Changes to a nanobody against a bacterial CBS domain-containing protein

Target sequence: MKISEVLDKIGNIPYLAISSDCALNEATEKIAGIRQPRSIYVMDKQGRLQGTLSLGVLIREVIAARHKPQFGVRSLLTRITSEHVADIMDKHVIYAQRDDDLDKVLKRMIFHNIKEIPVVDEDQRIIGNVGILDLWRLVE

Starting nanobody: QVQLVESGGGLVQAGGSLRLSCAASGFTFSESVIYWYRQAPGKEREWVAAINIKLNLTEYADSVKGRFTISRDNAKNTVYLQMNSLKPEDTAVYYCYVYLGGYYWGQGTQVTVSA

The predicted pose of the binder on its target:
Amino acid sequence: MKISEVLDKIGNIPYLAISSDCALNEATEKIAGIRQPRSIYVMDKQGRLQGTLSLGVLIREVIAARHKPQFGVRSLLTRITSEHVADIMDKHVIYAQRDDDLDKVLKRMIFHNIKEIPVVDEDQRIIGNVGILDLWRLVE
Amino acid sequence: QVQLVESGGGLVQAGGSLRLSCAASGFTFSESVIYWYRQAPGKEREWVAAINIKLNLTEYADSVKGRFTISRDNAKNTVYLQMNSLKPEDTAVYYCYVYLGGYYWGQGTQVTVSA
Repeated sequence: MKISEVLDKIGNIPYLAISSDCALNEATEKIAGIRQPRSIYVMDKQGRLQGTLSLGVLIREVIAARHKPQFGVRSLLTRITSEHVADIMDKHVIYAQRDDDLDKVLKRMIFHNIKEIPVVDEDQRIIGNVGILDLWRLVE
Repeated sequence: QVQLVESGGGLVQAGGSLRLSCAASGFTFSESVIYWYRQAPGKEREWVAAINIKLNLTEYADSVKGRFTISRDNAKNTVYLQMNSLKPEDTAVYYCYVYLGGYYWGQGTQVTVSA
């Protein structure tokens, strides 16, 4: 079974897609509106997967900017409006291709100790998100 | 306080061997996946090898398969990279990496392979 067929059968696990060009304050506002934890995938303007973002890393970077006593409040606001998601994202991205076999993707998730994996097309564009338990239930 | 400290780098002639160490602290080592990366001057950091310690599984980049071996010592919370048949193109700063809800890199160790 191909991962594209899994997406067709069960849909995808909700995720947050955020632009690599997004400023940290904008990223914080987008995330603050979410009621449930979700994987955060970083993309370019063409929707191509560039990285992942940890909520913990984002919060730490925003808090660190507030507590740097170098230039006061104006300098803090300049940093959090001029720093971007690309500056703090993790470029170590584990992903699945749409035509990957389910068993191959499951083995890859087990190796990397990950519970959710983004799915991309041949152009590296994010087309979905699948969970390890959903794949496990579909193993033949 | 998650820490990764690389050591064992140095200068070696082509065809020689080095063993790198990555000493880990501040997390449950036996449950982790530890990665080796390298960065040559003027190039992007590239993946080299990985070990899932709990499952005792290893993976290697094609450029190093058959020459490099990743291993560990759970008693010392240390991962090793045994590098054999070294080539000038293996010259880089070598980093270990772990993801634990955040991104943790070591400071790196320089490996220089002379022709």

In the starting complex, binder Val33, Tyr35, Ala50, Asn52, Leu57 and Glu59 gathered around the target's helical Phe111 and His112. Binder Tyr35, Tyr37 and Tyr97 met His92 in a target loop, while Tyr103 of CDR3 lay along target Ser54, Val57, Met89 and Asp90. All structures and binding changes here were computed from modelled interfaces, not measured.

Numbering is sequential along each chain, not by an antibody scheme. Every change was in the binder, and each mutant was compared with the parent, the best design up to that point.

1. Ala50Gly/Glu59Phe/Tyr103Met was far less likely to bind, by the model, and had no reliable pose. In CDR2, Ala50 and Glu59 had rested against target Phe111, while Tyr103 had hydrogen-bonded to target Thr52, Ser54 and Asp90. Methionine has no hydroxyl for such bonds, but any of the changes could have been responsible.

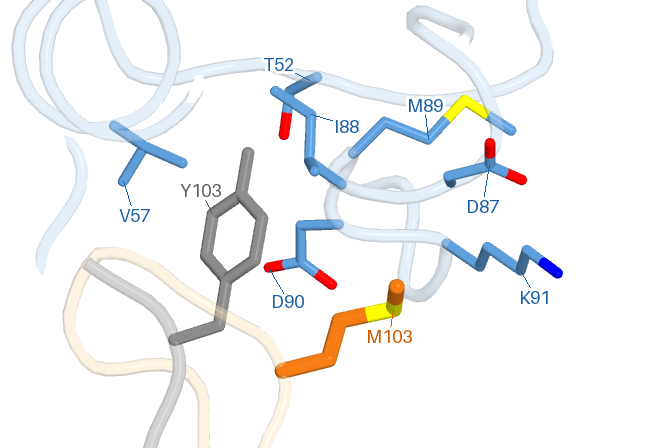
Tyr103Met near target Thr52, Val57 and Asp90, with the old side chain gray, the new one orange and target residues blue. Dashes in these pictures mark polar contacts in a single prediction; the discussion ignores those that don't recur across predictions.

2. Ile51Leu scored about level with the parent and was not kept. This CDR2 isoleucine had only grazed target Phe111, and leucine made no lasting contact, so the interface probably had little to lose.

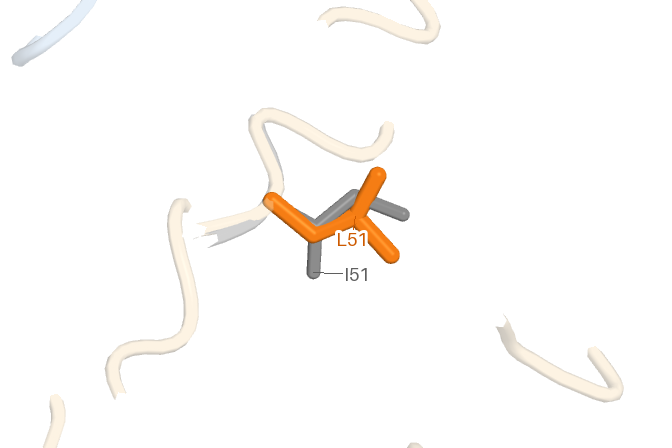
Ile51Leu, with no target residue close enough to be drawn.

3. Tyr35Ile/Glu59Asp/Tyr99Ile was far inferior by the score, and the model could not place it with confidence. Tyr35, in CDR1, had touched target His92 and hydrogen-bonded to His112, and isoleucine offered neither its ring nor its hydroxyl. Aspartate shortened the side chain beside target Phe111, while Tyr99 in CDR3 had been peripheral.

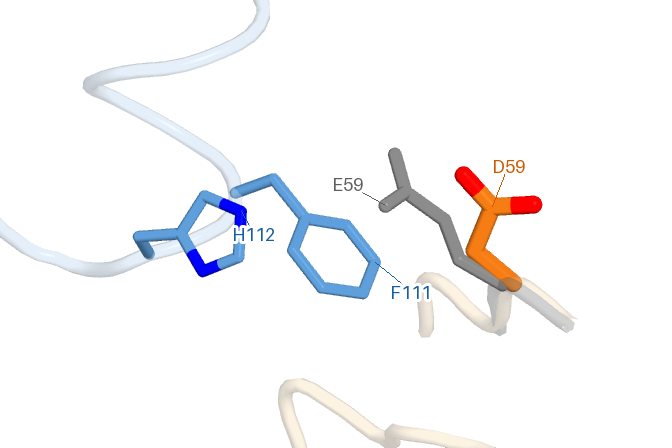
Glu59Asp laid onto the parent's pose, beside target Phe111 and His112.

4. Val33Ile/Gly101Asp/Tyr103Asn left predicted binding about unchanged, and the parent stayed. The larger Ile33 reached target Phe111 as well as His112, and binder Glu59 gained a salt bridge to target Arg108. Position 101 lost its backbone bond to target Ser54, and Asn103 exchanged the tyrosine's bonds for one to the target's Met89 backbone. Gains and losses may have cancelled.

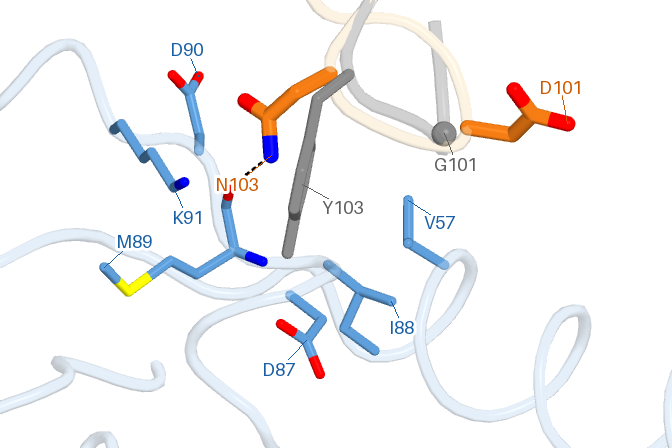
Tyr103Asn and Gly101Asp near target Val57, Met89 and Lys91, with the old binder laid onto the new pose.

5. With Thr58Ser/Glu59Lys/Tyr103Val, the score was much the same, and nothing was carried forward. Position 58 remained at the fringe. Lys59 lay against target Phe111 as glutamate had, suggesting that this contact relied on the hydrocarbon stem more than the charge. Val103 retained only contact with target Asp90, so the tyrosine's hydrogen bonds seemed dispensable in this setting.

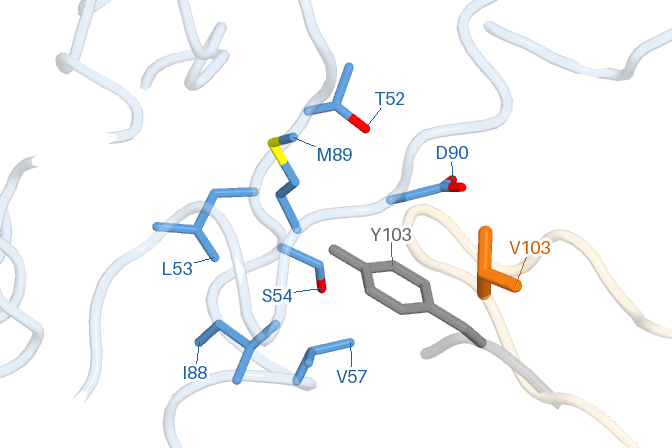
Tyr103Val near target Thr52, Ser54 and Asp90.

6. Gly102Arg was predicted to bind more tightly and became the parent. The CDR3 glycine had hardly reached target Val57, whereas the long arginine hydrogen-bonded to the target's Asp87 backbone. The pose shifted, and CDR3 gave up its bonds to target Thr52 and Ser54. Binder Tyr97, Tyr99 and Tyr103 now bonded to the backbone of target Lys91, Ile88 and Asp87, respectively. Binder Trp47 also met target His92, and Glu59 bonded to His112, so the benefit probably extended beyond the arginine itself.

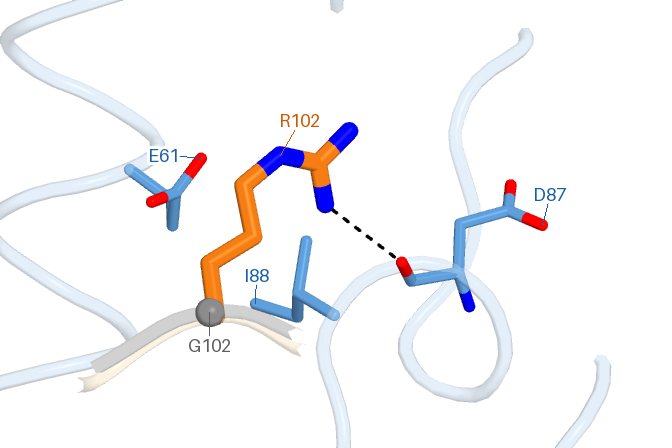
Gly102Arg near target Glu61, Asp87 and Ile88, with the old binder laid onto the new pose.

7. The model rated Tyr35Phe/Tyr97Asn/Tyr99Phe much less likely to bind and found no dependable pose. The phenylalanines kept the rings but lacked the hydroxyls suited to bonding with target His112 and Ile88. Asn97, in CDR3, may have been too short to reach target Asp90 and Lys91.

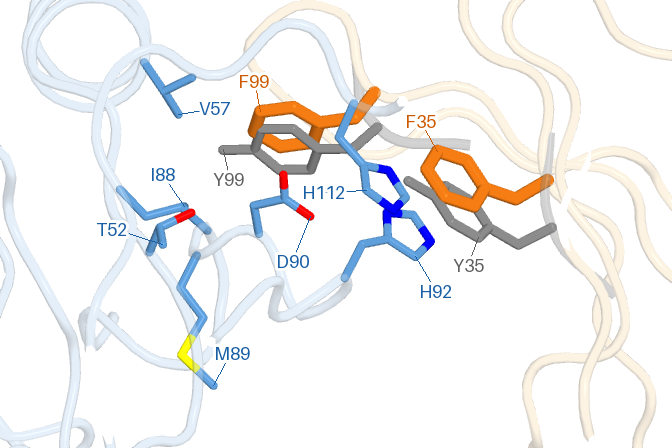
Tyr99Phe and Tyr35Phe near target Ile88, Asp90, His92 and His112.

8. Asn52Glu/Thr58Val/Tyr103Leu was predicted to bind far more weakly, its placement uncertain. Asn52, in CDR2, had hydrogen-bonded to the backbone of target Phe111, and glutamate cannot donate a bond as an amide does. Leucine likewise lacked a polar group for target Asp87, while Thr58 had contributed little contact. The individual effects were not separated.

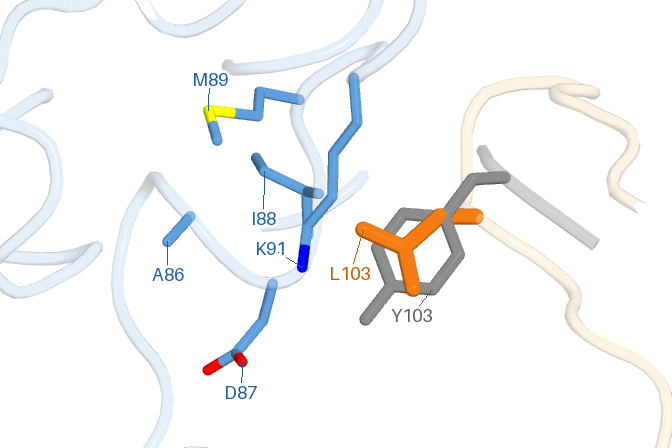
Tyr103Leu near target Asp87, Ile88 and Lys91.

9. Tyr35Arg/Tyr97Phe/Tyr99Trp scored far below the parent and yielded no trustworthy pose. Arginine put a flexible, charged chain where a ring had met target His92 and His112. Phe97 lacked the hydroxyl suited to target Asp90, and tryptophan may have been too bulky beside target Met89.

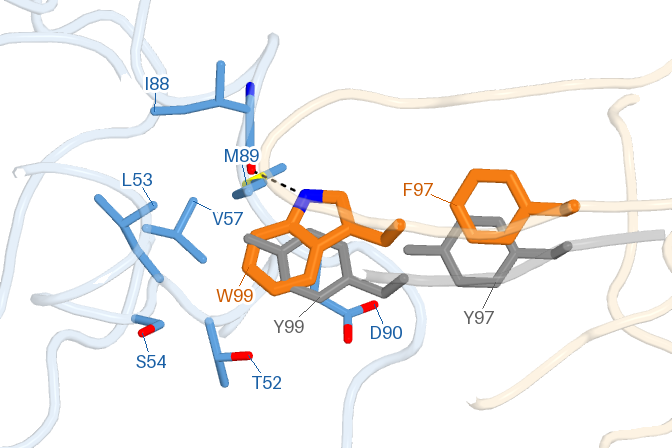
Tyr99Trp and Tyr97Phe near target Ile88, Met89 and Asp90.

10. For Leu55Phe/Tyr97Phe/Tyr99Leu, predicted binding was much weaker and the pose unresolved. Leu55, in CDR2, had merely brushed target Ile110. Tyr35 was intact here, so the likelier cause was the loss of the CDR3 tyrosines' hydrogen bonds to target Ile88, Asp90 and Lys91.

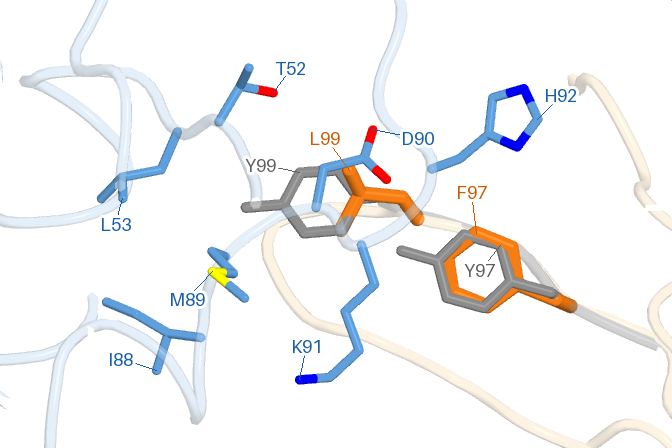
Tyr99Leu and Tyr97Phe laid onto the parent's pose, near target Ile88, Asp90 and Lys91.

11. Tyr35Asn was far less likely to bind, by the model, which settled on no pose. Asparagine can hydrogen-bond, but was probably too small to span target His92 and His112. This single change showed that Tyr35 mattered in itself, consistent with the earlier mutants that replaced it.

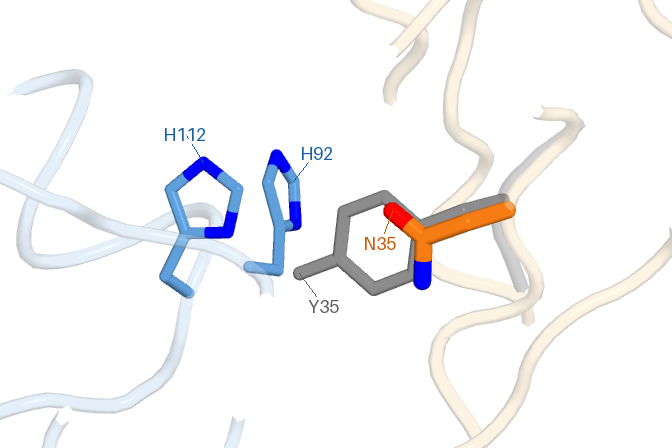
Tyr35Asn beside target His92 and His112.

12. Tyr103His was markedly inferior by the score and could not be positioned reliably. Tyrosine had bonded to the target's Asp87 backbone and lain against Ile88 and Lys91. Histidine is also a polar ring, though shorter, and the contacts did not explain so large a loss.

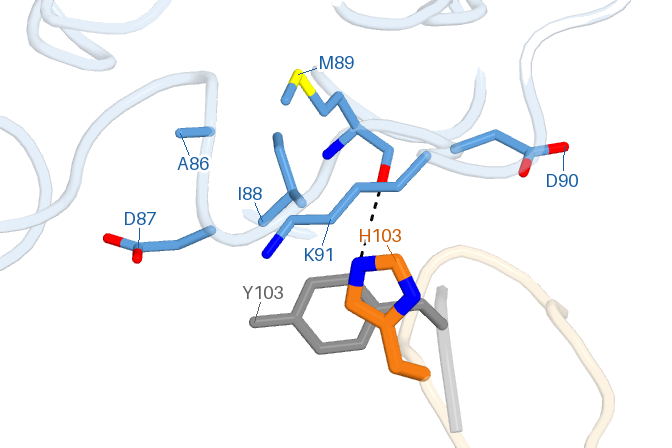
Tyr103His near target Asp87, Ile88 and Lys91.

13. Tyr99Arg was predicted to bind more weakly. Arginine formed a salt bridge with target Asp90 and a hydrogen bond to Thr52, replacing the tyrosine's bond to Ile88 and contact with Met89. The pose moved, binder Trp47, Glu59 and Tyr97 lost their recently gained interactions, and binder Arg102 approached the like-charged target Arg60. The new ion pair apparently did not repay these costs.

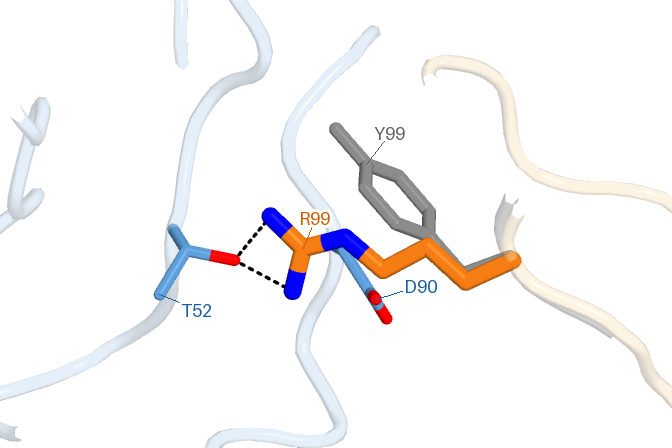
Tyr99Arg near target Thr52 and Asp90, with the old binder laid onto the new pose.

14. Lys54Arg/Gly101Trp/Tyr103His was superior by the score and replaced the parent. Arg54, in CDR2, only skimmed target Asn113. Trp101 brought a broad hydrophobic ring against target Leu58, where glycine had offered no side chain. His103 hydrogen-bonded to the backbone of target Asp87 and Met89, and its main chain paired with Ile88. Binder Arg102 gained contact with target Ile88, although Tyr99 lost its bond there. Since Tyr103His alone had scored poorly, its value evidently depended on the accompanying changes, perhaps through tryptophan reshaping CDR3.

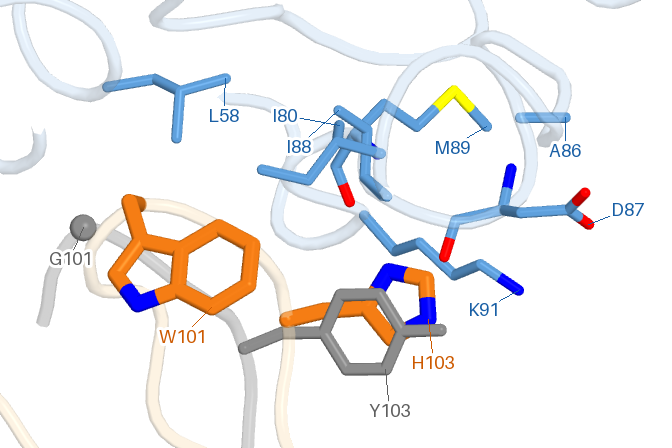
Tyr103His and Gly101Trp near target Leu58, Asp87, Ile88 and Met89.

15. Ala50Glu/Trp101Asn/Arg102His was predicted to bind much more weakly, with no convincing pose. Glutamate put bulk and charge where a methyl group had met target Phe111, and asparagine removed the ring from target Leu58. Histidine, shorter and mostly neutral, was unlikely to keep the salt bridge that Arg102 made with target Glu83 in this parent.

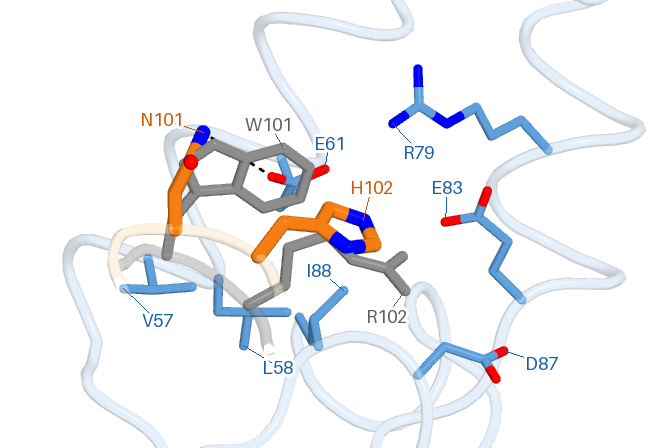
Arg102His and Trp101Asn near target Leu58, Glu83 and Asp87.

16. By the model, Arg54Trp/Leu57Phe/Tyr97Asn was far less likely to bind, and its orientation was uncertain. The larger CDR2 rings may have crowded target Phe111 and Asn113, while Asn97 probably fell short of target Asp90 and Lys91. Every mutant lacking Tyr97 had scored badly, although none changed it alone.

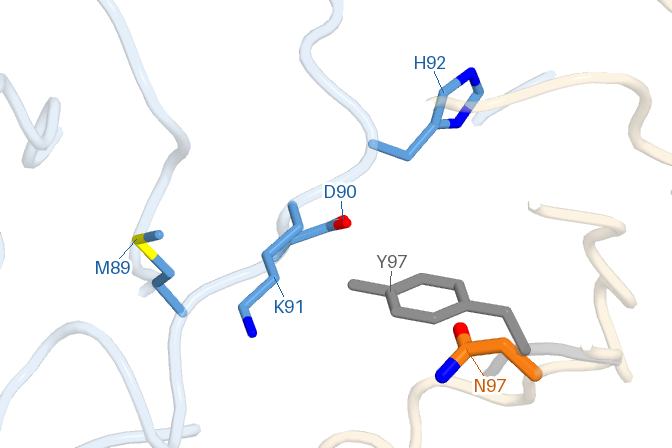
Tyr97Asn near target Asp90, Lys91 and His92.

17. Ser32Ala/Val33Ile/Leu100Ile was predicted to bind more tightly and was kept. Positions 32 and 100 made no persistent target contact before or after. Ile33, in CDR1, nestled against target Phe111 and His112, where valine had made only glancing contact in this parent, and binder Tyr99 regained its bond to target Ile88. Fuller packing was a plausible cause, but Val33Ile was never isolated and had also appeared in the neutral mutant 4.

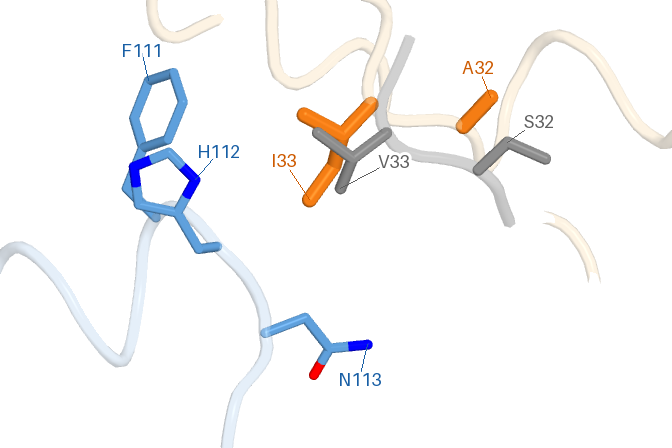
Val33Ile and Ser32Ala near target Phe111, His112 and Asn113.

Mutant 17 was the best design overall, with a confidently modelled interface and far tighter predicted binding than the start. It carried Ser32Ala/Val33Ile/Lys54Arg/Leu100Ile/Gly101Trp/Gly102Arg/Tyr103His.

Final sequence: QVQLVESGGGLVQAGGSLRLSCAASGFTFSEAIIYWYRQAPGKEREWVAAINIRLNLTEYADSVKGRFTISRDNAKNTVYLQMNSLKPEDTAVYYCYVYIWRHYWGQGTQVTVSA

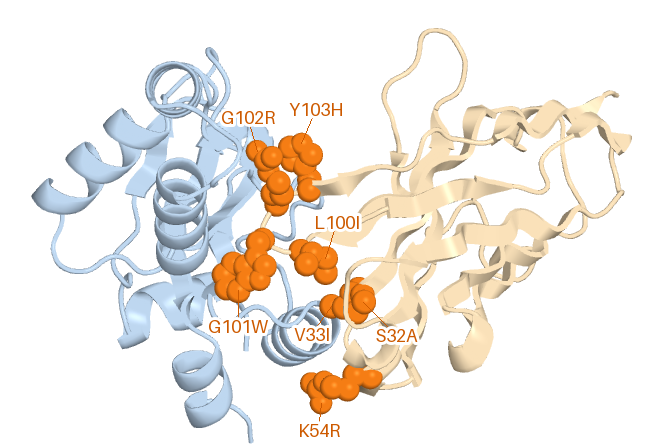
The final complex, with the target pale blue, the binder pale orange and side chains differing from the start as orange spheres.

Around target Phe111 and His112, the predictions favored compact nonpolar side chains (binder Ile33, Ala50 and Leu57), an amide at 52 for the backbone, and a long side chain at 59. Tyr35 linked target His112 to His92, which binder Tyr37 and Trp47 also contacted.

Along target Asp87 to Lys91, they favored CDR3 side chains that both pack and hydrogen-bond to the backbone: Tyr97, Tyr99 and, in the right company, His103. Arginine suited position 102, ending in a salt bridge with target Glu61, beside Trp101, which finally lay against target Val57 and Arg60. The predictions argued against replacing the tyrosines at 35, 97 and 99, even for a new salt bridge, and, less directly, against added charge at 50 or 52.